The target was a DUF739 family protein from Actinomycetaceae, represented by a sequence that may be only one domain of it. The binder, an antibody Fv, was modelled against a site made up of a helical face and the neighbouring loops and strands. All structures and outcomes described here were computed, and none was tested experimentally. Residues are numbered sequentially along each chain, rather than by an antibody scheme.

Target sequence: MTLCATVGHMETIGTGGFDNANTAIGSVLNQYLFECDITKTHFAQVLNANKSVLSRKLRGRVTWSATEIATAAAFLGLEPNDIMPTMQIDGGKVYWQPAPYKPGYARPRTDLLCPRKDSNLRPTA

Starting design: VH: QVQLVQSGAEVKKPGSSVKVSCKASGGTFSSYGISWVRQAPGQGLEWMGGIYPSSGTTNYAQKFQGRVTITADESTSTAYMELSSLRSEDTAVYYCARPDGGPSFFIMGVWGQGTTVTVSS VL: QSVLTQPPSVSEAPRQRVTISCSGSSSNSDRIIVNWYQQLPGKAPKLLIYYSDQRPSGVSDRFSGSKSGTSASLAISGLQSEDEADYYCAALDRSTRVVVFGGGTQLTVL

Folding the sequences together gives this model.
Amino acid sequence: MTLCATVGHMETIGTGGFDNANTAIGSVLNQYLFECDITKTHFAQVLNANKSVLSRKLRGRVTWSATEIATAAAFLGLEPNDIMPTMQIDGGKVYWQPAPYKPGYARPRTDLLCPRKDSNLRPTA
Amino acid sequence: QVQLVQSGAEVKKPGSSVKVSCKASGGTFSSYGISWVRQAPGQGLEWMGGIYPSSGTTNYAQKFQGRVTITADESTSTAYMELSSLRSEDTAVYYCARPDGGPSFFIMGVWGQGTTVTVSS
Amino acid sequence: QSVLTQPPSVSEAPRQRVTISCSGSSSNSDRIIVNWYQQLPGKAPKLLIYYSDQRPSGVSDRFSGSKSGTSASLAISGLQSEDEADYYCAALDRSTRVVVFGGGTQLTVL
Repeated sequence: MTLCATVGHMETIGTGGFDNANTAIGSVLNQYLFECDITKTHFAQVLNANKSVLSRKLRGRVTWSATEIATAAAFLGLEPNDIMPTMQIDGGKVYWQPAPYKPGYARPRTDLLCPRKDSNLRPTA
Repeated sequence: QVQLVQSGAEVKKPGSSVKVSCKASGGTFSSYGISWVRQAPGQGLEWMGGIYPSSGTTNYAQKFQGRVTITADESTSTAYMELSSLRSEDTAVYYCARPDGGPSFFIMGVWGQGTTVTVSS
Repeated sequence: QSVLTQPPSVSEAPRQRVTISCSGSSSNSDRIIVNWYQQLPGKAPKLLIYYSDQRPSGVSDRFSGSKSGTSASLAISGLQSEDEADYYCAALDRSTRVVVFGGGTQLTVL
């Protein structure tokens, strides 16, 4: 399944980040799933969750547990810090900036292909 | 709120180069990819390339490979696009864009105002 | 090299529904995922739909997206004169990580 079936609910793409850390986590995970062509059905199985719950987590409507974050990172061959957002306080209000996305860094476990093509190679910072 | 403010219009001669800047305000600059898109008069949108400032990773459309260089300066929250060996067909409005919440330069949710580059002899 | 094909123009009466198609060439993956942009005359583009069917906050629910196979569609219901614009689809080539725009579709509200 390549289509997100929950069309009536919009993921918040707010100015300068998100007001919810779970949405920021979901935004980064969504990008790695897209890059590596991992279906939501498969990822839900990895997290031992149903697809509907996963879809809501990816939009920040349902929380991510510490175990789920660790499992997602391990499955993608990343560290948890590669998907955890950074808190920013601006004008007394808390905002969550998504983790910097690292194209080509994910290494999904067994039986998945993730493109590792970066023809414009640059040193990592 | 996120804003992208681009440098002003440029008139250039064929064979020269142009460097357009795009200053971001709001959010953490390094968290977001930045795309450059151009539009010639009366034509459609054409993606030129993008950068992820945190890693410095760039990707360029094949058409511009070898002529375009995209860079980012985290200390000033500014991205740059330089197009060399200009020709009359490079006359266009040049936009920068970034996501307004997620990290990917594929999601172009916030757009700069555009920079008109005119190439004429 | 990936190519996205859109009809050059579509038209429909006010308050009706129109769809705009976006189809990939044989060089695309067997799954198409696109973003949709609206460009009003003289303005920068505006994101309407991302990942084929998700709407950013602030975009009217009159706009919806869908996909099937190598094709995607933008639907606009309750057409208004202010919907007259150019509409572009865009896709990311996963192997090269480059973005490709469709040629654009001019919508006229009759």

In the starting model, the heavy chain lay mainly along the target's proline-rich stretch from Gln97 to Pro103, and its CDR-H3 reached target Ser27, Val28 and Gln31. The light chain met target Asn30, Gln31, Phe34, Glu35 and Asp37. This design served as the first lead.

Swapping in heavy T58Y/G101F was predicted to leave a much weaker binder. Heavy Thr58, in CDR-H2, had made no steady contact, while heavy Gly101, in CDR-H3, had grazed target Ile13, Phe18, Ser27 and Pro98. The mutant could not be placed with confidence. A phenyl ring may have overfilled the space around the glycine, although the two changes were not separated.

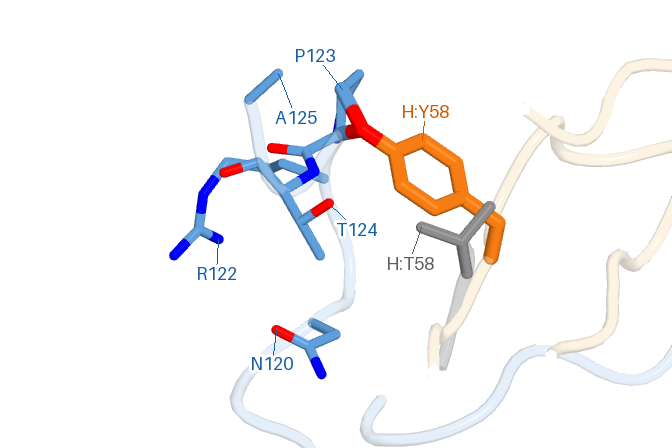
Heavy T58Y with target Asn120 and Arg122 to Ala125, showing the old side chain in gray, the new one in orange and target residues in blue. Each close-up shows one of several predicted models, with close polar atoms joined by dashes; a bond that most other predictions lack is treated as absent in the text.

For heavy G27L/light R31K, predicted affinity fell below that of the current lead. Heavy Gly27, in CDR-H1, had brushed target Gly16, Gln88 and Gln97, whereas leucine only skimmed Thr15. In CDR-L1, lysine kept the charge of light Arg31 but not its salt bridge to target Asp37. The pose shifted and heavy Thr28 and Tyr32 lost their hydrogen bonds to target Gln97, which may explain the decline.

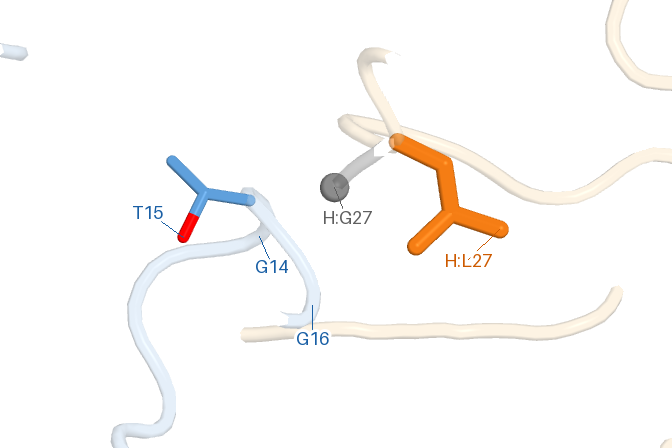
Heavy G27L with target Gly14, Thr15 and Gly16, the old binder laid onto the new pose.

The heavy Y32I mutant was expected to bind more weakly than the current lead. Heavy Tyr32, in CDR-H1, had hydrogen-bonded to target Gln97 and the Gly17 backbone while resting against Pro98. No reliable pose emerged with isoleucine, probably because it offered neither a hydroxyl nor a flat ring to lie against proline.

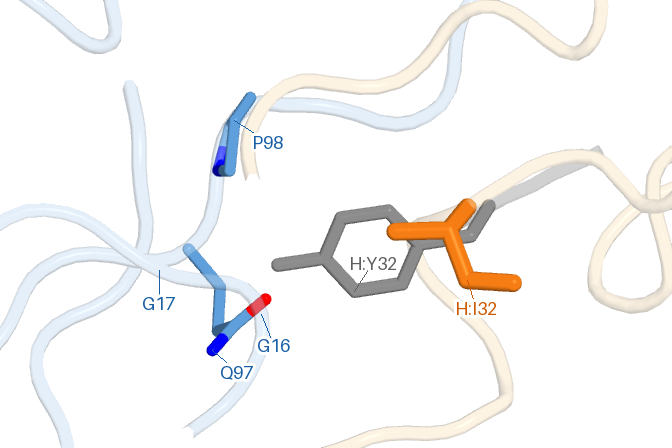
Heavy Y32I with target Gly16, Gly17, Gln97 and Pro98.

With heavy G27A/light D53Y, the modelled grip on the target was far worse. Heavy Gly27 had touched the target only lightly, and light Asp53, in CDR-L2, had no stable partner. These sparse contacts did not explain the loss, and the mutant's placement was too uncertain to interpret.

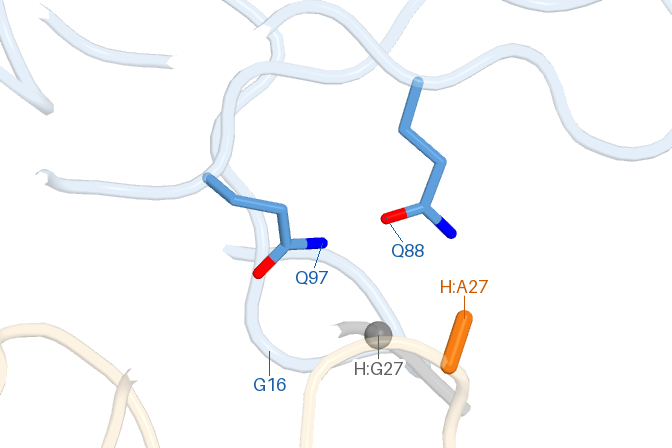
Heavy G27A with target Gly16, Gln88 and Gln97.

With heavy T28Q/T58E, computed binding came out stronger than for the current lead. Heavy Gln28, like the threonine before it, lay against target Gln97 and bonded to it through its own backbone. Heavy Glu58 came just within reach of target Arg122 and Thr124. Elsewhere, heavy Val2 gained a backbone hydrogen bond with target Gly14 and light Arg94 settled against Glu35, while heavy Phe106 left target Phe34. The benefit may therefore have been indirect, and both changes were carried forward.

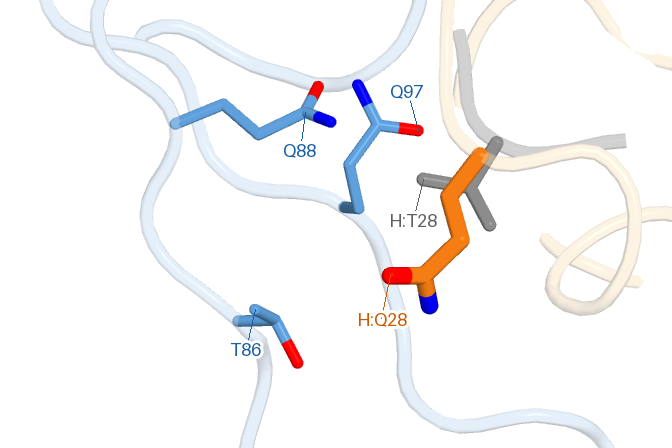
Heavy T28Q with target Thr86, Gln88 and Gln97.

Relative to this new lead, heavy D100N/light Q54Y was predicted to bind more tightly. Heavy Asp100, in CDR-H3, had by then contacted target Thr12 and the Gly17 backbone, but asparagine merely brushed Gly14 and Phe18. In CDR-L2, light Gln54 had scarcely reached target Arg59, whereas tyrosine lay against it and hydrogen-bonded to Asn30, a natural double role for a ring bearing a hydroxyl. As the pose shifted, light Asp53 formed a salt bridge with target Arg59, and heavy Val2 met Thr15 and Gly16, though heavy Tyr32 lost its bond to target Gly17. Neither change was isolated, and the pair became part of the lead.

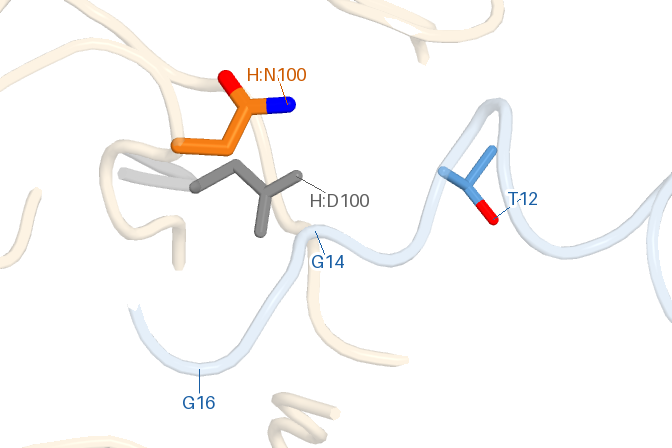
Heavy D100N with target Thr12, Gly14 and Gly16.

Introducing heavy G102Y left a far weaker binder in the prediction. Heavy Gly102, in CDR-H3, had lain close to target Phe18, Ser27 and Pro98. Tyrosine pressed against target Met10, Phe18 and Ser27, but the pose moved, and heavy Gln28 and Ser31 lost their hydrogen bonds to target Gln97 and Pro98. Accommodating a side chain here apparently cost CDR-H1 its hold.

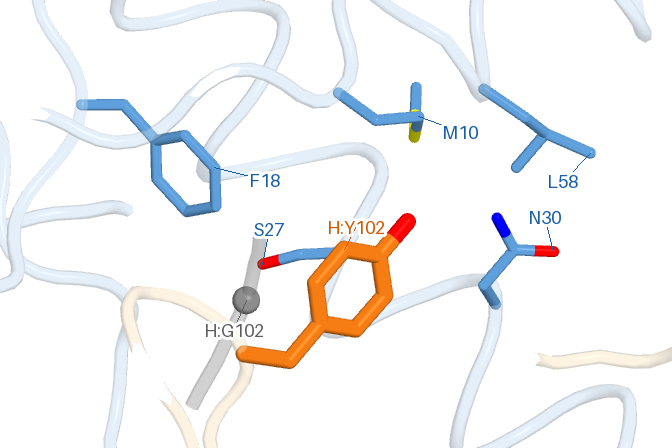
Heavy G102Y with target Met10, Phe18, Ser27, Asn30 and Leu58.

The computed affinity of heavy Y52F/light D53V was greatly diminished. Heavy Tyr52, in CDR-H2, had rested on target Tyr101 and Pro103, and light Asp53 had paired with target Arg59. No dependable pose was obtained. Phenylalanine preserved the ring while valine could not form a salt bridge, making the lost charge a plausible, though unproven, cause.

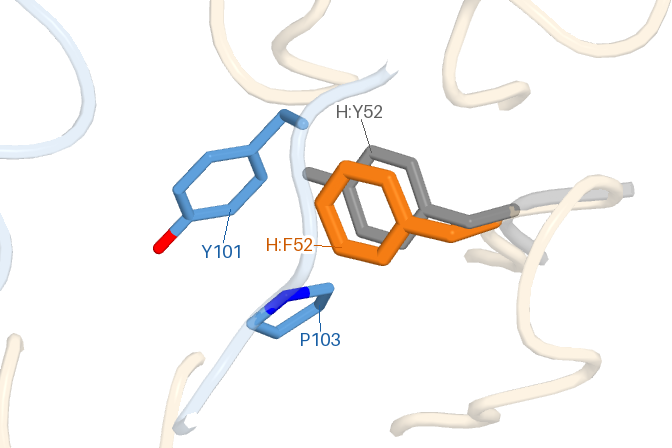
Heavy Y52F with target Tyr101 and Pro103.

The heavy Y32G/light Y54F mutant was modelled as binding much more weakly than the current lead. Glycine abandoned the contacts of heavy Tyr32 with target Gln97 and Pro98, and light Phe54 still lay on target Arg59 but could not bond to Asn30. In the altered pose, heavy Phe106 regained target Phe34, but heavy Gln28, Ser31 and Ser54 lost contacts along target Gln97 to Pro100. Together with Y32I, this suggested that heavy Tyr32 helped to seat the heavy chain.

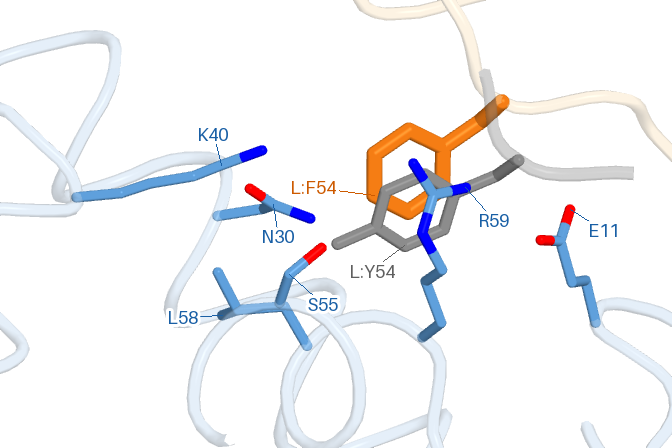
Light Y54F with target Glu11, Asn30, Lys40, Ser55, Leu58 and Arg59.

With light R31G, the binder was predicted to grip the target better. The salt bridge to target Asp37 disappeared, as did the bond from light Arg94 to the target's Phe34 backbone. Glycine made no steady contact itself, but its CDR-L1 neighbours engaged: light Asn28 met target Phe34, light Ser29 bonded through its backbone to target Asp37, and light Asp30 lay against target Thr39. Glycine's small size and flexibility probably let the loop settle closer, which the earlier lysine would not have allowed. This change was carried forward.

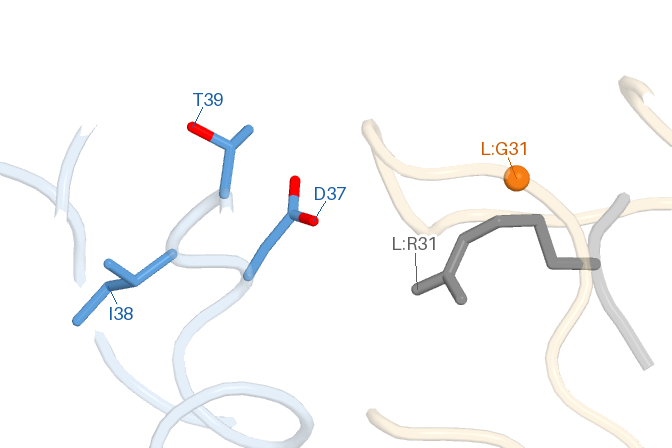
Light R31G with target Asp37, Ile38 and Thr39.

With heavy G101S/light R94P, predicted binding came out far weaker than for the current lead. Heavy Ser101 turned glycine's glancing contacts into packing on target Gly17 and Phe18 and a hydrogen bond to the Gly17 backbone, and heavy Phe106 returned to target Phe34. In CDR-L3, light Pro94 still touched target Phe34 and Glu35, but lost arginine's contact with Asp37 and its bond to the Glu35 backbone. Either the loss of a positive hydrogen-bond donor beside these acids or strain in CDR-H3 could have outweighed the gains.

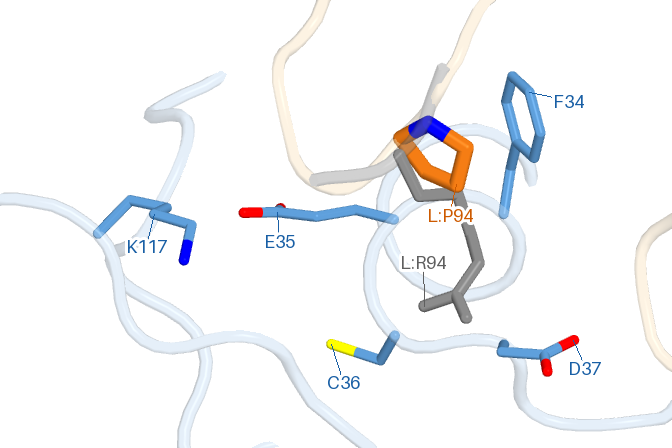
Light R94P with target Phe34, Glu35, Cys36, Asp37 and Lys117.

Compared with the current lead, light Y51L was expected to bind far less tightly. Light Tyr51, in CDR-L2, had lain against target Asn30 and hydrogen-bonded to Gln31. Leucine kept only the first contact, suggesting that this polar patch of helix needed tyrosine's reach and hydroxyl as well as hydrophobic bulk.

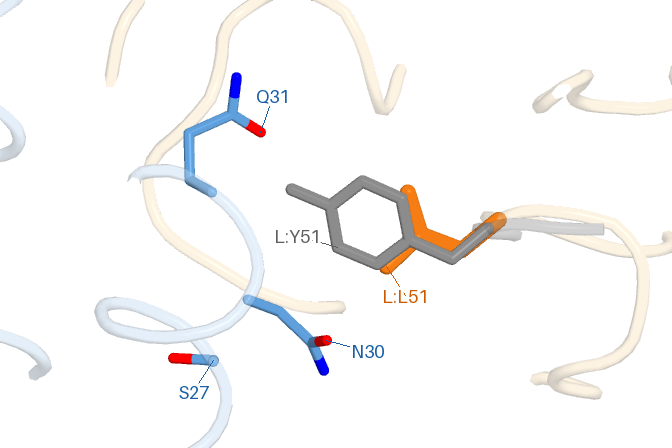
Light Y51L with target Ser27, Asn30 and Gln31.

Swapping in heavy Y52L/light D53S gave a much weaker predicted binder. The changes removed the ring that had rested on target Tyr101 and Pro103 and the carboxylate paired with target Arg59, and the model found no convincing arrangement. As before, these two positions changed together, so their contributions remained unresolved.

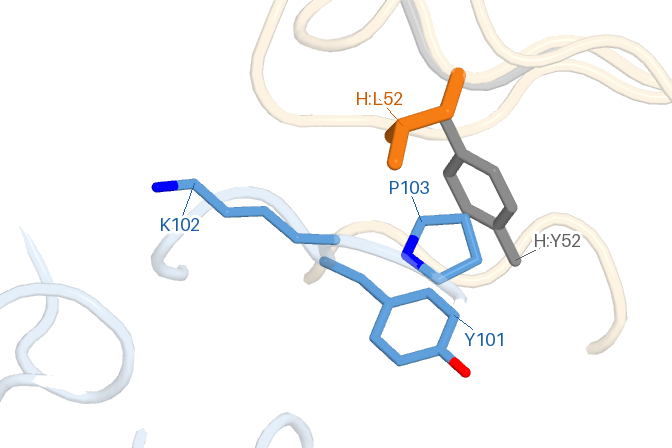
Heavy Y52L with target Tyr101, Lys102 and Pro103, the mutant laid onto the earlier design's pose.

For heavy G102D, computed affinity dropped far below that of the current lead. Aspartate added a hydrogen bond to target Ser27, which glycine had only grazed, but heavy Gln28 and Ser31 again lost their hold on target Gln97 and Pro98. That an acidic and an aromatic residue did similar damage suggested this position had little tolerance for a side chain.

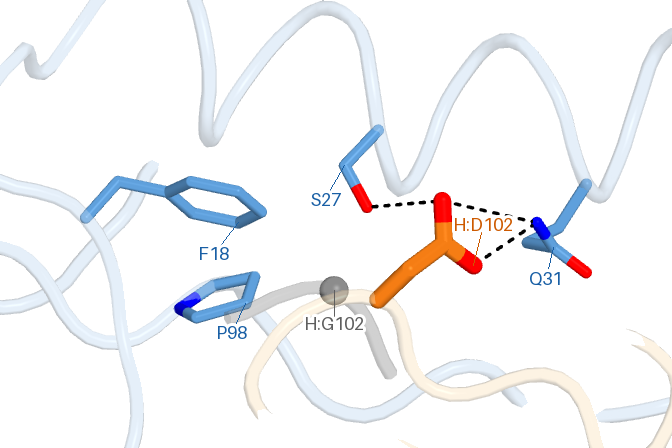
Heavy G102D with target Phe18, Ser27, Gln31 and Pro98.

The best design overall carried heavy T28Q/T58E/D100N and light R31G/Q54Y. It had a confidently modelled interface and was predicted to bind far more strongly than the starting design.

Final design: VH: QVQLVQSGAEVKKPGSSVKVSCKASGGQFSSYGISWVRQAPGQGLEWMGGIYPSSGTENYAQKFQGRVTITADESTSTAYMELSSLRSEDTAVYYCARPNGGPSFFIMGVWGQGTTVTVSS VL: QSVLTQPPSVSEAPRQRVTISCSGSSSNSDGIIVNWYQQLPGKAPKLLIYYSDYRPSGVSDRFSGSKSGTSASLAISGLQSEDEADYYCAALDRSTRVVVFGGGTQLTVL

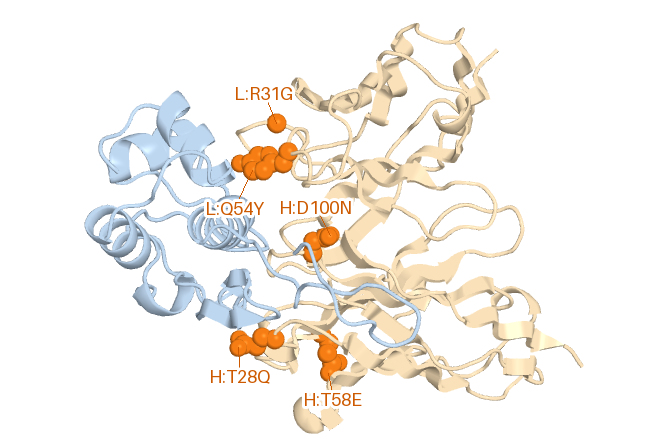
The final complex, with the target in pale blue, the binder in pale orange and side chains that differ from the start as orange spheres.

Taken together, the predictions favoured a heavy chain that stayed seated along target Gln97 to Pro103, through hydrogen bonds from heavy Gln28, Ser31 and Tyr32 and packing by heavy Tyr52. The target's Asn30 and Gln31 suited hydroxyl-bearing partners, namely light Tyr51, light Tyr54 and heavy Ser104, while its Phe34 was covered by light Ile33, Leu92 and Arg94. The preferred models matched target Arg59 with light Asp53 and target Glu35 with light Arg94 and Arg97, although these pairings were never tested alone. Near target Asp37, they favoured glycine at light 31 and a closely fitting loop over a salt bridge. The clearest things to avoid were side chains at heavy 102 and aliphatic replacements for heavy Tyr32 or light Tyr51. Paired changes also argued, less firmly, for keeping glycine at heavy 27 and 101.